# Designing a nanobody against a TY-Chap domain protein

The target is a TY-Chap N-terminal domain-containing protein from Intrasporangiaceae.

Target sequence: MTYAVELPARGPEDWAAWSASLAARIRSLGPEEDVLVSIPGVTRPHMLRQSRIFGLIPASMEDTSPWVRIRRDEEHAVAELIGSENFGGDYLLATEDEDRIDALGWRRPGNDPIEARIWSRWFPDDVPASAYLSLSDARAAADLVTRTLREVFVLTD

Starting nanobody, numbered sequentially: QLQLVETGGGLVKPGGSLRLSCVVSGFTVSLEPMAWVRQAPGKELEWVSSISQLAGSIYYEDSVKGRFTISTDNAKNTLYLQMSSLKPEDTAVYYCARVRPGPSGGYRIHWGQGTQVTVSS

Computed backbone of the complex, before any changes:
């Protein structure tokens, strides 16, 4: 089951409350469950150049909105963020935004040809400390997601 | 429980076409990286094609580009591989797979049972 969450283009009224709600949702995820957060009011053009979906069809432009997925994988929470066009992902990001995402702790995809072209981060990022997803790991995942959406993706005035 | 069930294999002459299907239960096909992988007799596993709808990416192995098309029907939770211009070297067991990155590198892969494709006169 996927729990869909749509964020307003300028973010929620209260980011701290939103983050706490997300942490609770992450902690409650069962096996094969996830949360998909999207910002449909924020869009950027995405060129379908290099796509093999239509063979030799000429490149075209589509609007893409940012998203973050948080899924449960046994004792881990796994955060996944729409990837940058600069490494083959679907979202147009300026270099300064990529640098911010890196600084927040997201991992770029490797060079494996079948790997999804997205940012990712595991919680914990190595061996789990326990046989269950801890509250502190769920909070850390929610904090990463909240800071990333607030600092990089929502519209500002 | 996770299930991936492949159908549509069979015997076909060179130049022919087949469509493989993989009906998925236990997860949503549109939210997961999915792949077709094949193994010819006595050979290693070979990645054929993959799709990640959430990441907006599709991959094809060079030897099948222009001949094979991966697709999904999200309403039926089904993955497809349309194969055309089939050659004897396409003879293999074809597996449907869900491919997730693992925590220490590598992949967590859930396999179907496979379906035999034989290209022969």
């Amino acid at each position: 089951m996927t729990y869909a969450v749509e964020l307003p283009a300028r973010g929620p009224e209260d980011w701290a409350a939103w983050s706490a709600s997300l942490a609770a949702r992450i902690r409650s995820l069962g096996p094969e469950e996830d949360v998909l957060v999207s910002i449909p009011g924020v869009t950027r053009p995405h060129m379908l150049r290099q796509s093999r979906i239509f063979g030799l069809i000429p490149a075209s432009m589509e609007d893409t909105s940012p998203w973050v997925r948080i899924r449960r994988d046994e004792e881990h929470a796994v955060a996944e963020l729409i990837g940058s066009e600069n490494f083959g992902g679907d979202y147009l990001l300026a270099t300064e935004d990529e640098d911010r995402i890196d600084a927040l702790g997201w991992r770029r995809p490797g060079n494996d040809p079948i790997e999804a072209r997205i940012w990712s981060r595991w919680f914990p990022d190595d061996v789990p400390a326990s046989a269950y997803l801890s509250l502190s790991d769920a909070r850390a995942a929610a904090d990463l997601v909240t800071r990333t959406l607030r600092e990089v993706f929502v519209l500002t005035d | 429980q996770l299930q991936l069930v492949e159908t549509g294999g069979g015997l076909v002459k060179p130049g022919g076409s087949l469509r493989l299907s993989c009906v998925v239960s236990g997860f949503t096909v549109s939210l997961e990286p999915m792949a077709w992988v094949r193994q010819a007799p006595g050979k290693e596993l070979e990645w054929v094609s993959s799709i990640s709808q959430l990441a907006g990416s599709i991959y094809y192995e060079d030897s099948v580009k222009g001949r094979f098309t991966i697709s999904t029907d999200n309403a039926k939770n089904t993955l497809y591989l349309q194969m055309s211009s089939l050659k004897p070297e396409d003879t293999a067991v074809y597996y449907c797979a869900r491919v997730r990155p693992g925590p220490s590198g590598g992949y967590r892969i859930h396999w179907g049972q496979g379906t035999q494709v034989t290209v022969s006169s």

All structures and effects on binding described here are computed rather than measured.

## CDR1 contacts

What does P33N do in the binder's CDR1?

Result: It is predicted to strengthen binding greatly. Proline has no lasting contact with the target, whereas asparagine hydrogen-bonds to the backbone of target I114. This bond probably outweighs losses elsewhere, including the salt bridge from binder R100 to target E32. The variant becomes the reference, the design on which further changes are made.

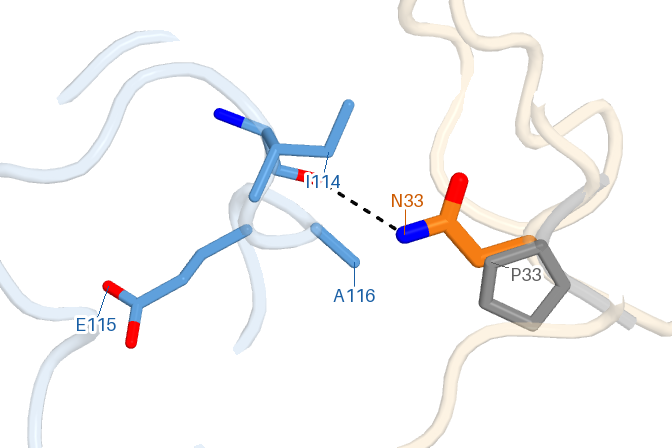
P33N beside target I114, E115 and A116, with the old side chain gray, the new one orange and target residues blue. Here and below, any dashes link polar atoms that lie close in one sampled model; the text counts only contacts that most of the models share.

What happens when E32Q removes a neighboring charge from the binder?

Result: The variant is expected to be a much weaker binder and is set aside. Binder E32 forms a salt bridge with target R69, despite lying near target D34. Glutamine cannot supply that charge pairing, a likely cause, though the variant cannot be placed reliably on the target.

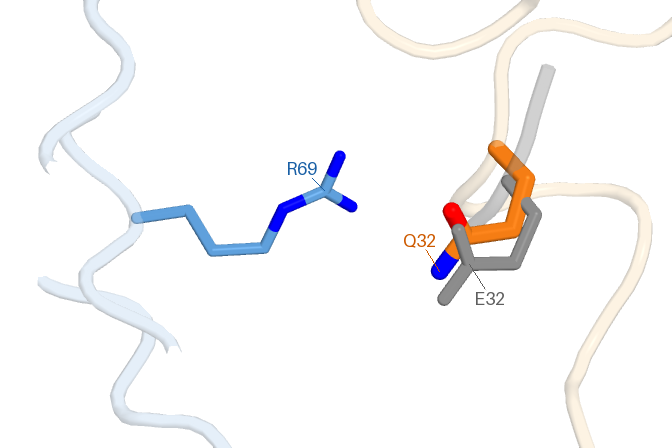
E32Q with target R69.

## The target loop around I114 and A116

How does Y107E in CDR3 fare?

Result: It is predicted to bind far worse, so the reference stands. Tyrosine hydrogen-bonds to target D112 and rests against target I114. Glutamate gives up both contacts and brings a negative charge near target D112 and E115, which presumably repel it.

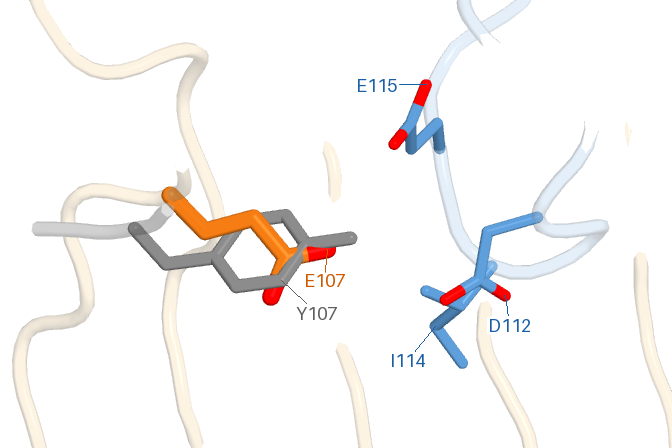
Y107E with target D112, I114 and E115.

What follows from A55V in CDR2?

Result: This change is expected to hurt, and alanine stays. Alanine sits against target A116, while valine only grazes that residue and target W67, G89, D90, R117 and I118. The site seems to suit a small side chain better than a branched one.

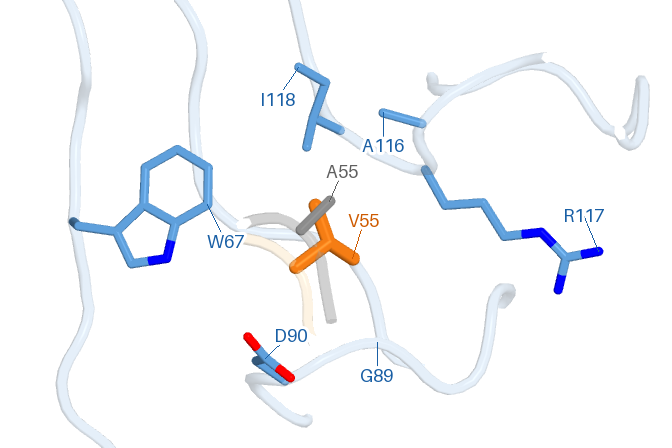
A55V among target W67, G89, D90, A116, R117 and I118.

## The target's strands and its E32 loop

What is the effect of L31S in CDR1?

Result: The variant is expected to be a weaker binder and is dropped. Serine preserves the backbone hydrogen bond to target R69 but loses leucine's packing against target T2. That nonpolar contact probably matters, since binder R100 regains its salt bridge with target E32 without making up the difference.

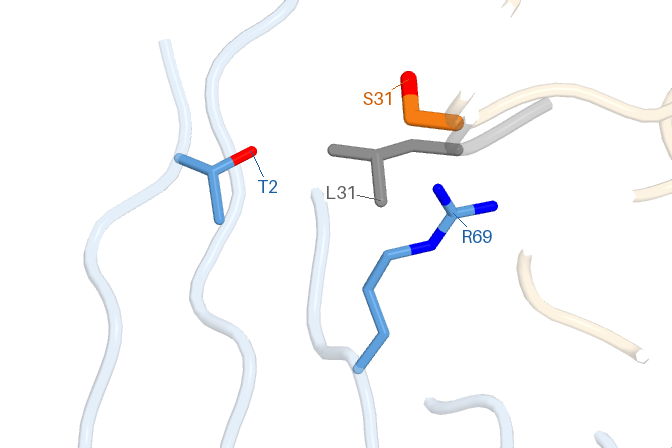
L31S with target T2 and R69.

How does the interface respond to L54W in CDR2?

Result: Binding is predicted to weaken sharply, so leucine remains. Leucine lies against target W67 and R69, and its backbone hydrogen-bonds to W67. Tryptophan touches target W67 and I118, but the hydrogen bond and the R69 contact disappear. The binder also shifts, suggesting that the ring is too large for the original fit.

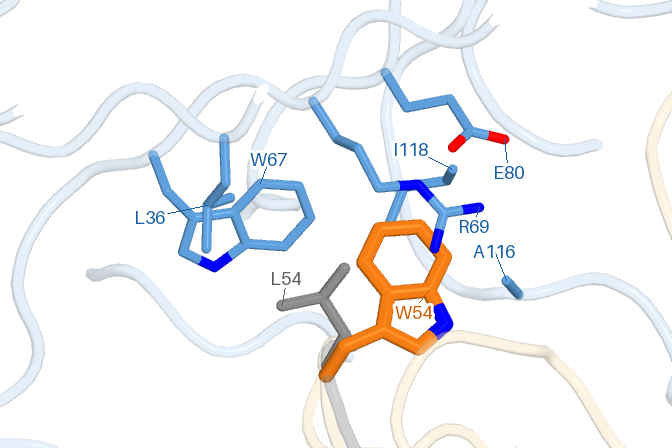
L54W with target L36, W67, R69, E80, A116 and I118.

What does R98S do at the base of CDR3?

Result: It is expected to hurt badly and is not kept. Arginine forms a salt bridge with target E32, while serine finds no stable partner. The binder moves, and its L2 and L31 lose contact with target E32 and T2, respectively. The salt bridge may therefore anchor this side of the interface.

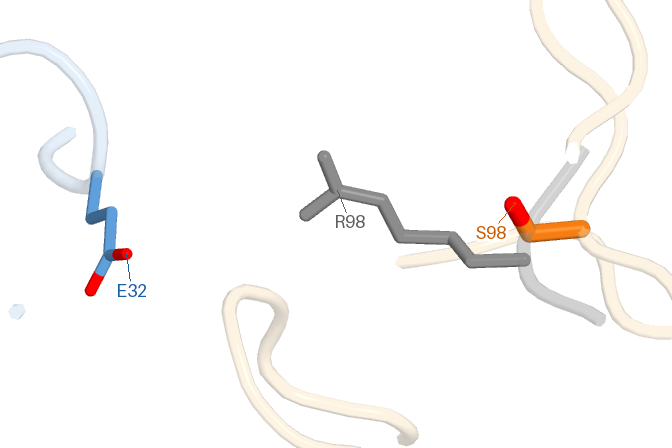
R98S with target E32.

## CDR1 and CDR3 surfaces

What comes of S30G in CDR1?

Result: The variant is predicted to bind better and becomes the reference. Neither residue holds a steady contact with the target, so contacts do not explain the gain. Glycine might let the loop adopt a more favorable shape.

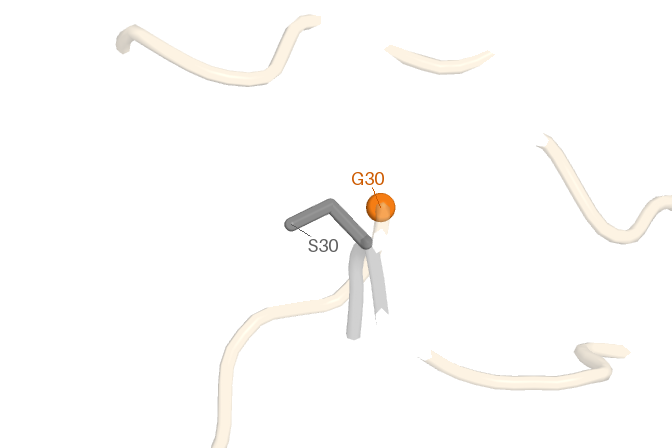
S30G, with no target residue near enough to draw.

How does G102L in CDR3 compare?

Result: It is expected to be a much stronger binder, and the change joins the reference. Leucine, like glycine, only brushes target W122. Elsewhere, hydrogen bonds appear from the binder's P103 backbone to target R107 and from binder Y107 to target E115. These need not be the cause, as replacing glycine may simply steady the loop.

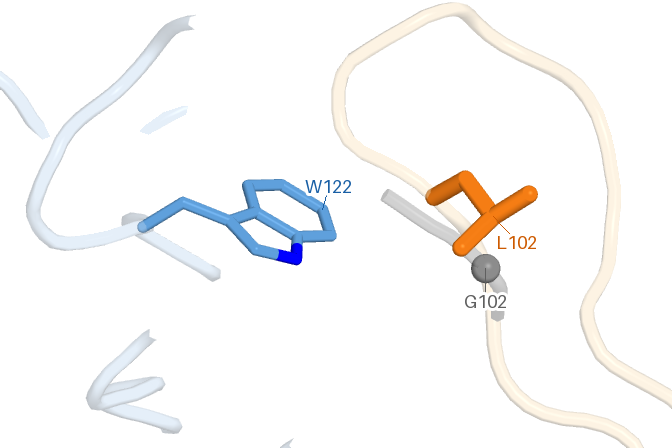
G102L with target W122.

What happens when Y107H exchanges one ring for another in CDR3?

Result: Predicted binding is about the same, and the reference keeps tyrosine. Histidine retains the hydrogen bond to target E115 but loses the one to target D112, along with packing against target I114 and E115. Those contacts appear dispensable, which suggests that charge is the main trouble with Y107E.

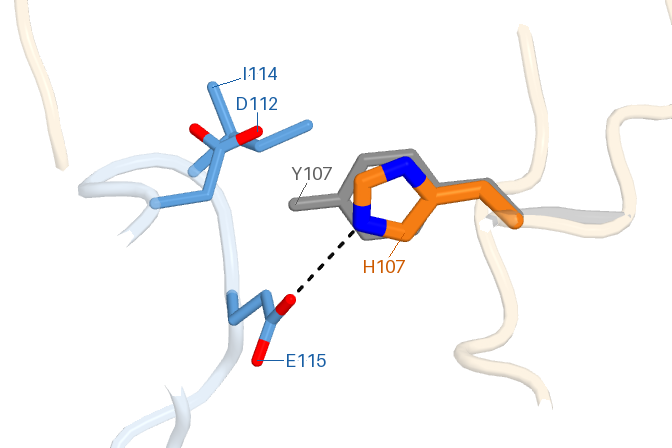
Y107H with target D112, I114 and E115.

## The CDR2 turn

What does trimming the binder with S52G do?

Result: It is predicted to weaken binding, so serine stays. Serine makes only glancing contact with target A116, and glycine makes none that lasts. Nearby, binder L54 loses its hydrogen bond to target W67 and its contact with target R69, while binder S57 loses its bond to the backbone of target R117. Serine may help hold the turn in shape.

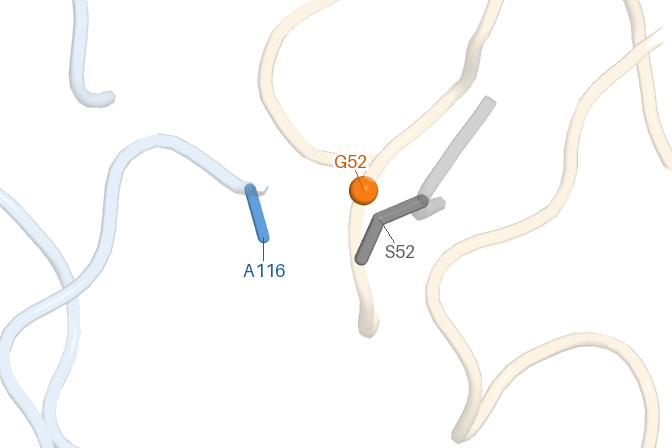
S52G with target A116.

How does G56Y, farther along the turn, fare?

Result: The variant is predicted to bind much worse and is discarded. Glycine skims target R49 and D90, whereas tyrosine leans on target T64. The same contacts of binder L54 and S57 vanish as with S52G, so accommodating the ring probably disturbs the turn.

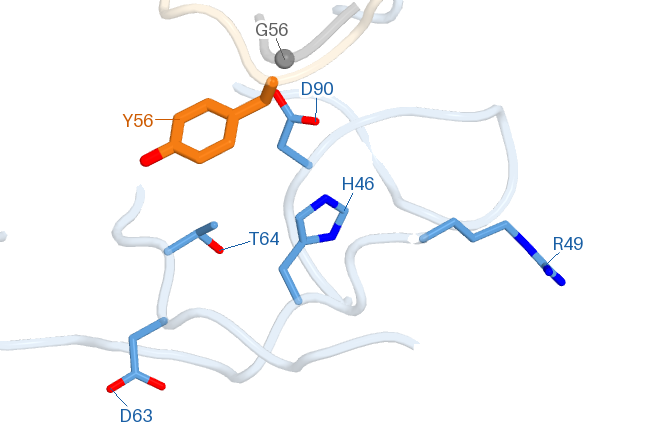
G56Y with target H46, R49, D63, T64 and D90.

What is the effect of A55R, next door in the binder?

Result: This change is expected to hurt greatly, leaving the reference as it is. In place of alanine's light contacts, arginine hydrogen-bonds to the backbone of target G88 and lies along target R117, but it also approaches positively charged target R49. Binder L54 and S57 again lose their hydrogen bonds. Bulk is a likely problem, as with valine, and repulsion may add to it.

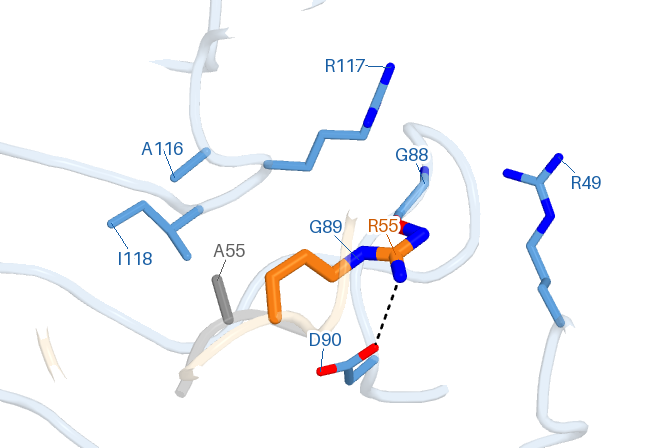
A55R with target R49, G88, G89, D90, A116, R117 and I118.

## Near target W122, E32 and D90

What follows when L102K puts a charge in CDR3?

Result: Little change in binding is expected, and leucine is retained. Lysine also just grazes target W122. The hydrogen bonds that appear with G102L are lost, while binder P103 gains contact with target V127. This fits the idea that having a side chain here matters more than those bonds.

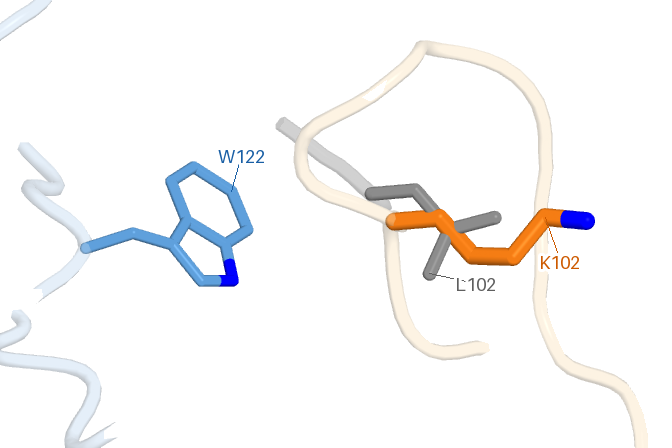
L102K with target W122.

What does G26K do in CDR1?

Result: The variant is predicted to bind about as well as the reference and is not adopted. Both residues scarcely reach target E32, so lysine forms no salt bridge there. A new one between binder R108 and target E75 brings no evident benefit.

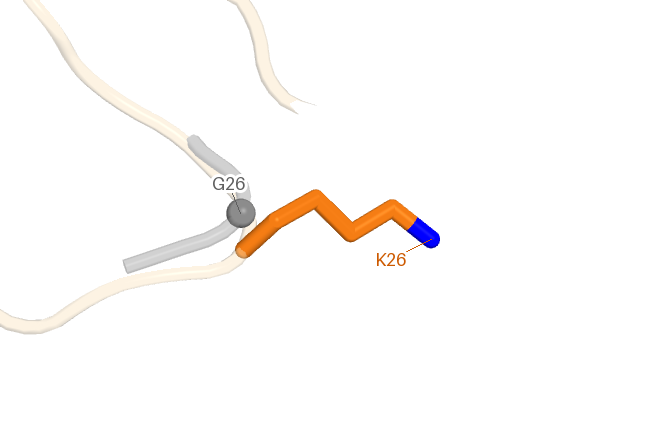
G26K, with no target residue close enough to show.

How does G56E in CDR2 turn out?

Result: It is expected to be a far weaker binder, so glycine stays. Glutamate makes contacts that glycine lacks, fitting against target W67, G89, D90 and I118 and hydrogen-bonding to the backbones of target G83 and D90. However, its charge sits near that of D90, and binder L54 loses its bond to target W67 and its contact with target R69. Since uncharged tyrosine also disrupts L54, crowding or a changed turn is a likelier shared cause than repulsion.

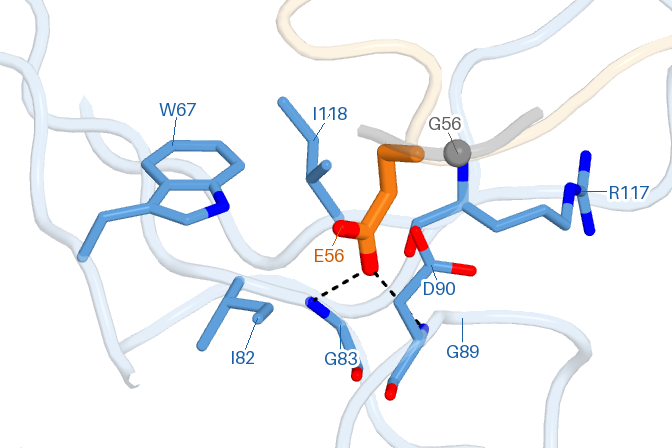
G56E with target W67, I82, G83, G89, D90, R117 and I118.

## The whole interface

The best design is S30G+P33N+G102L. It is predicted to bind far better than the starting nanobody, and its interface is modelled with confidence.

Final sequence: QLQLVETGGGLVKPGGSLRLSCVVSGFTVGLENMAWVRQAPGKELEWVSSISQLAGSIYYEDSVKGRFTISTDNAKNTLYLQMSSLKPEDTAVYYCARVRPLPSGGYRIHWGQGTQVTVSS

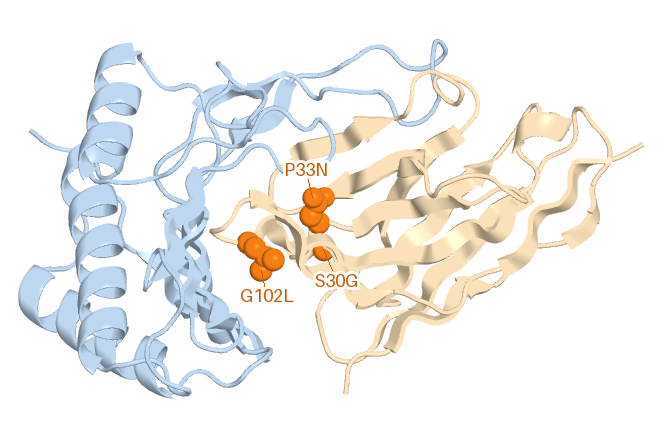
The final complex, with the target pale blue, the binder pale orange and side chains that differ from the start as orange spheres.

The predictions favor a binder with complementary charges: an acid at position 32 for target R69, and arginine at 98 for target E32. They also favor asparagine at 33 to bond with the backbone of target I114, leucine at 31 against target T2, and leucine at 54 against target W67 and R69.

Loop shape appears to matter too. In the binder, the predictions prefer glycine at 30 and 56, serine at 52 and alanine at 55. Position 102 does better with leucine or lysine than with glycine, and 107 accepts tyrosine or histidine. The changes to avoid are removing the charge at 32 or 98, placing an acid beside target D112 and E115, and enlarging binder residues 54 to 56, even when the larger side chain makes new contacts of its own.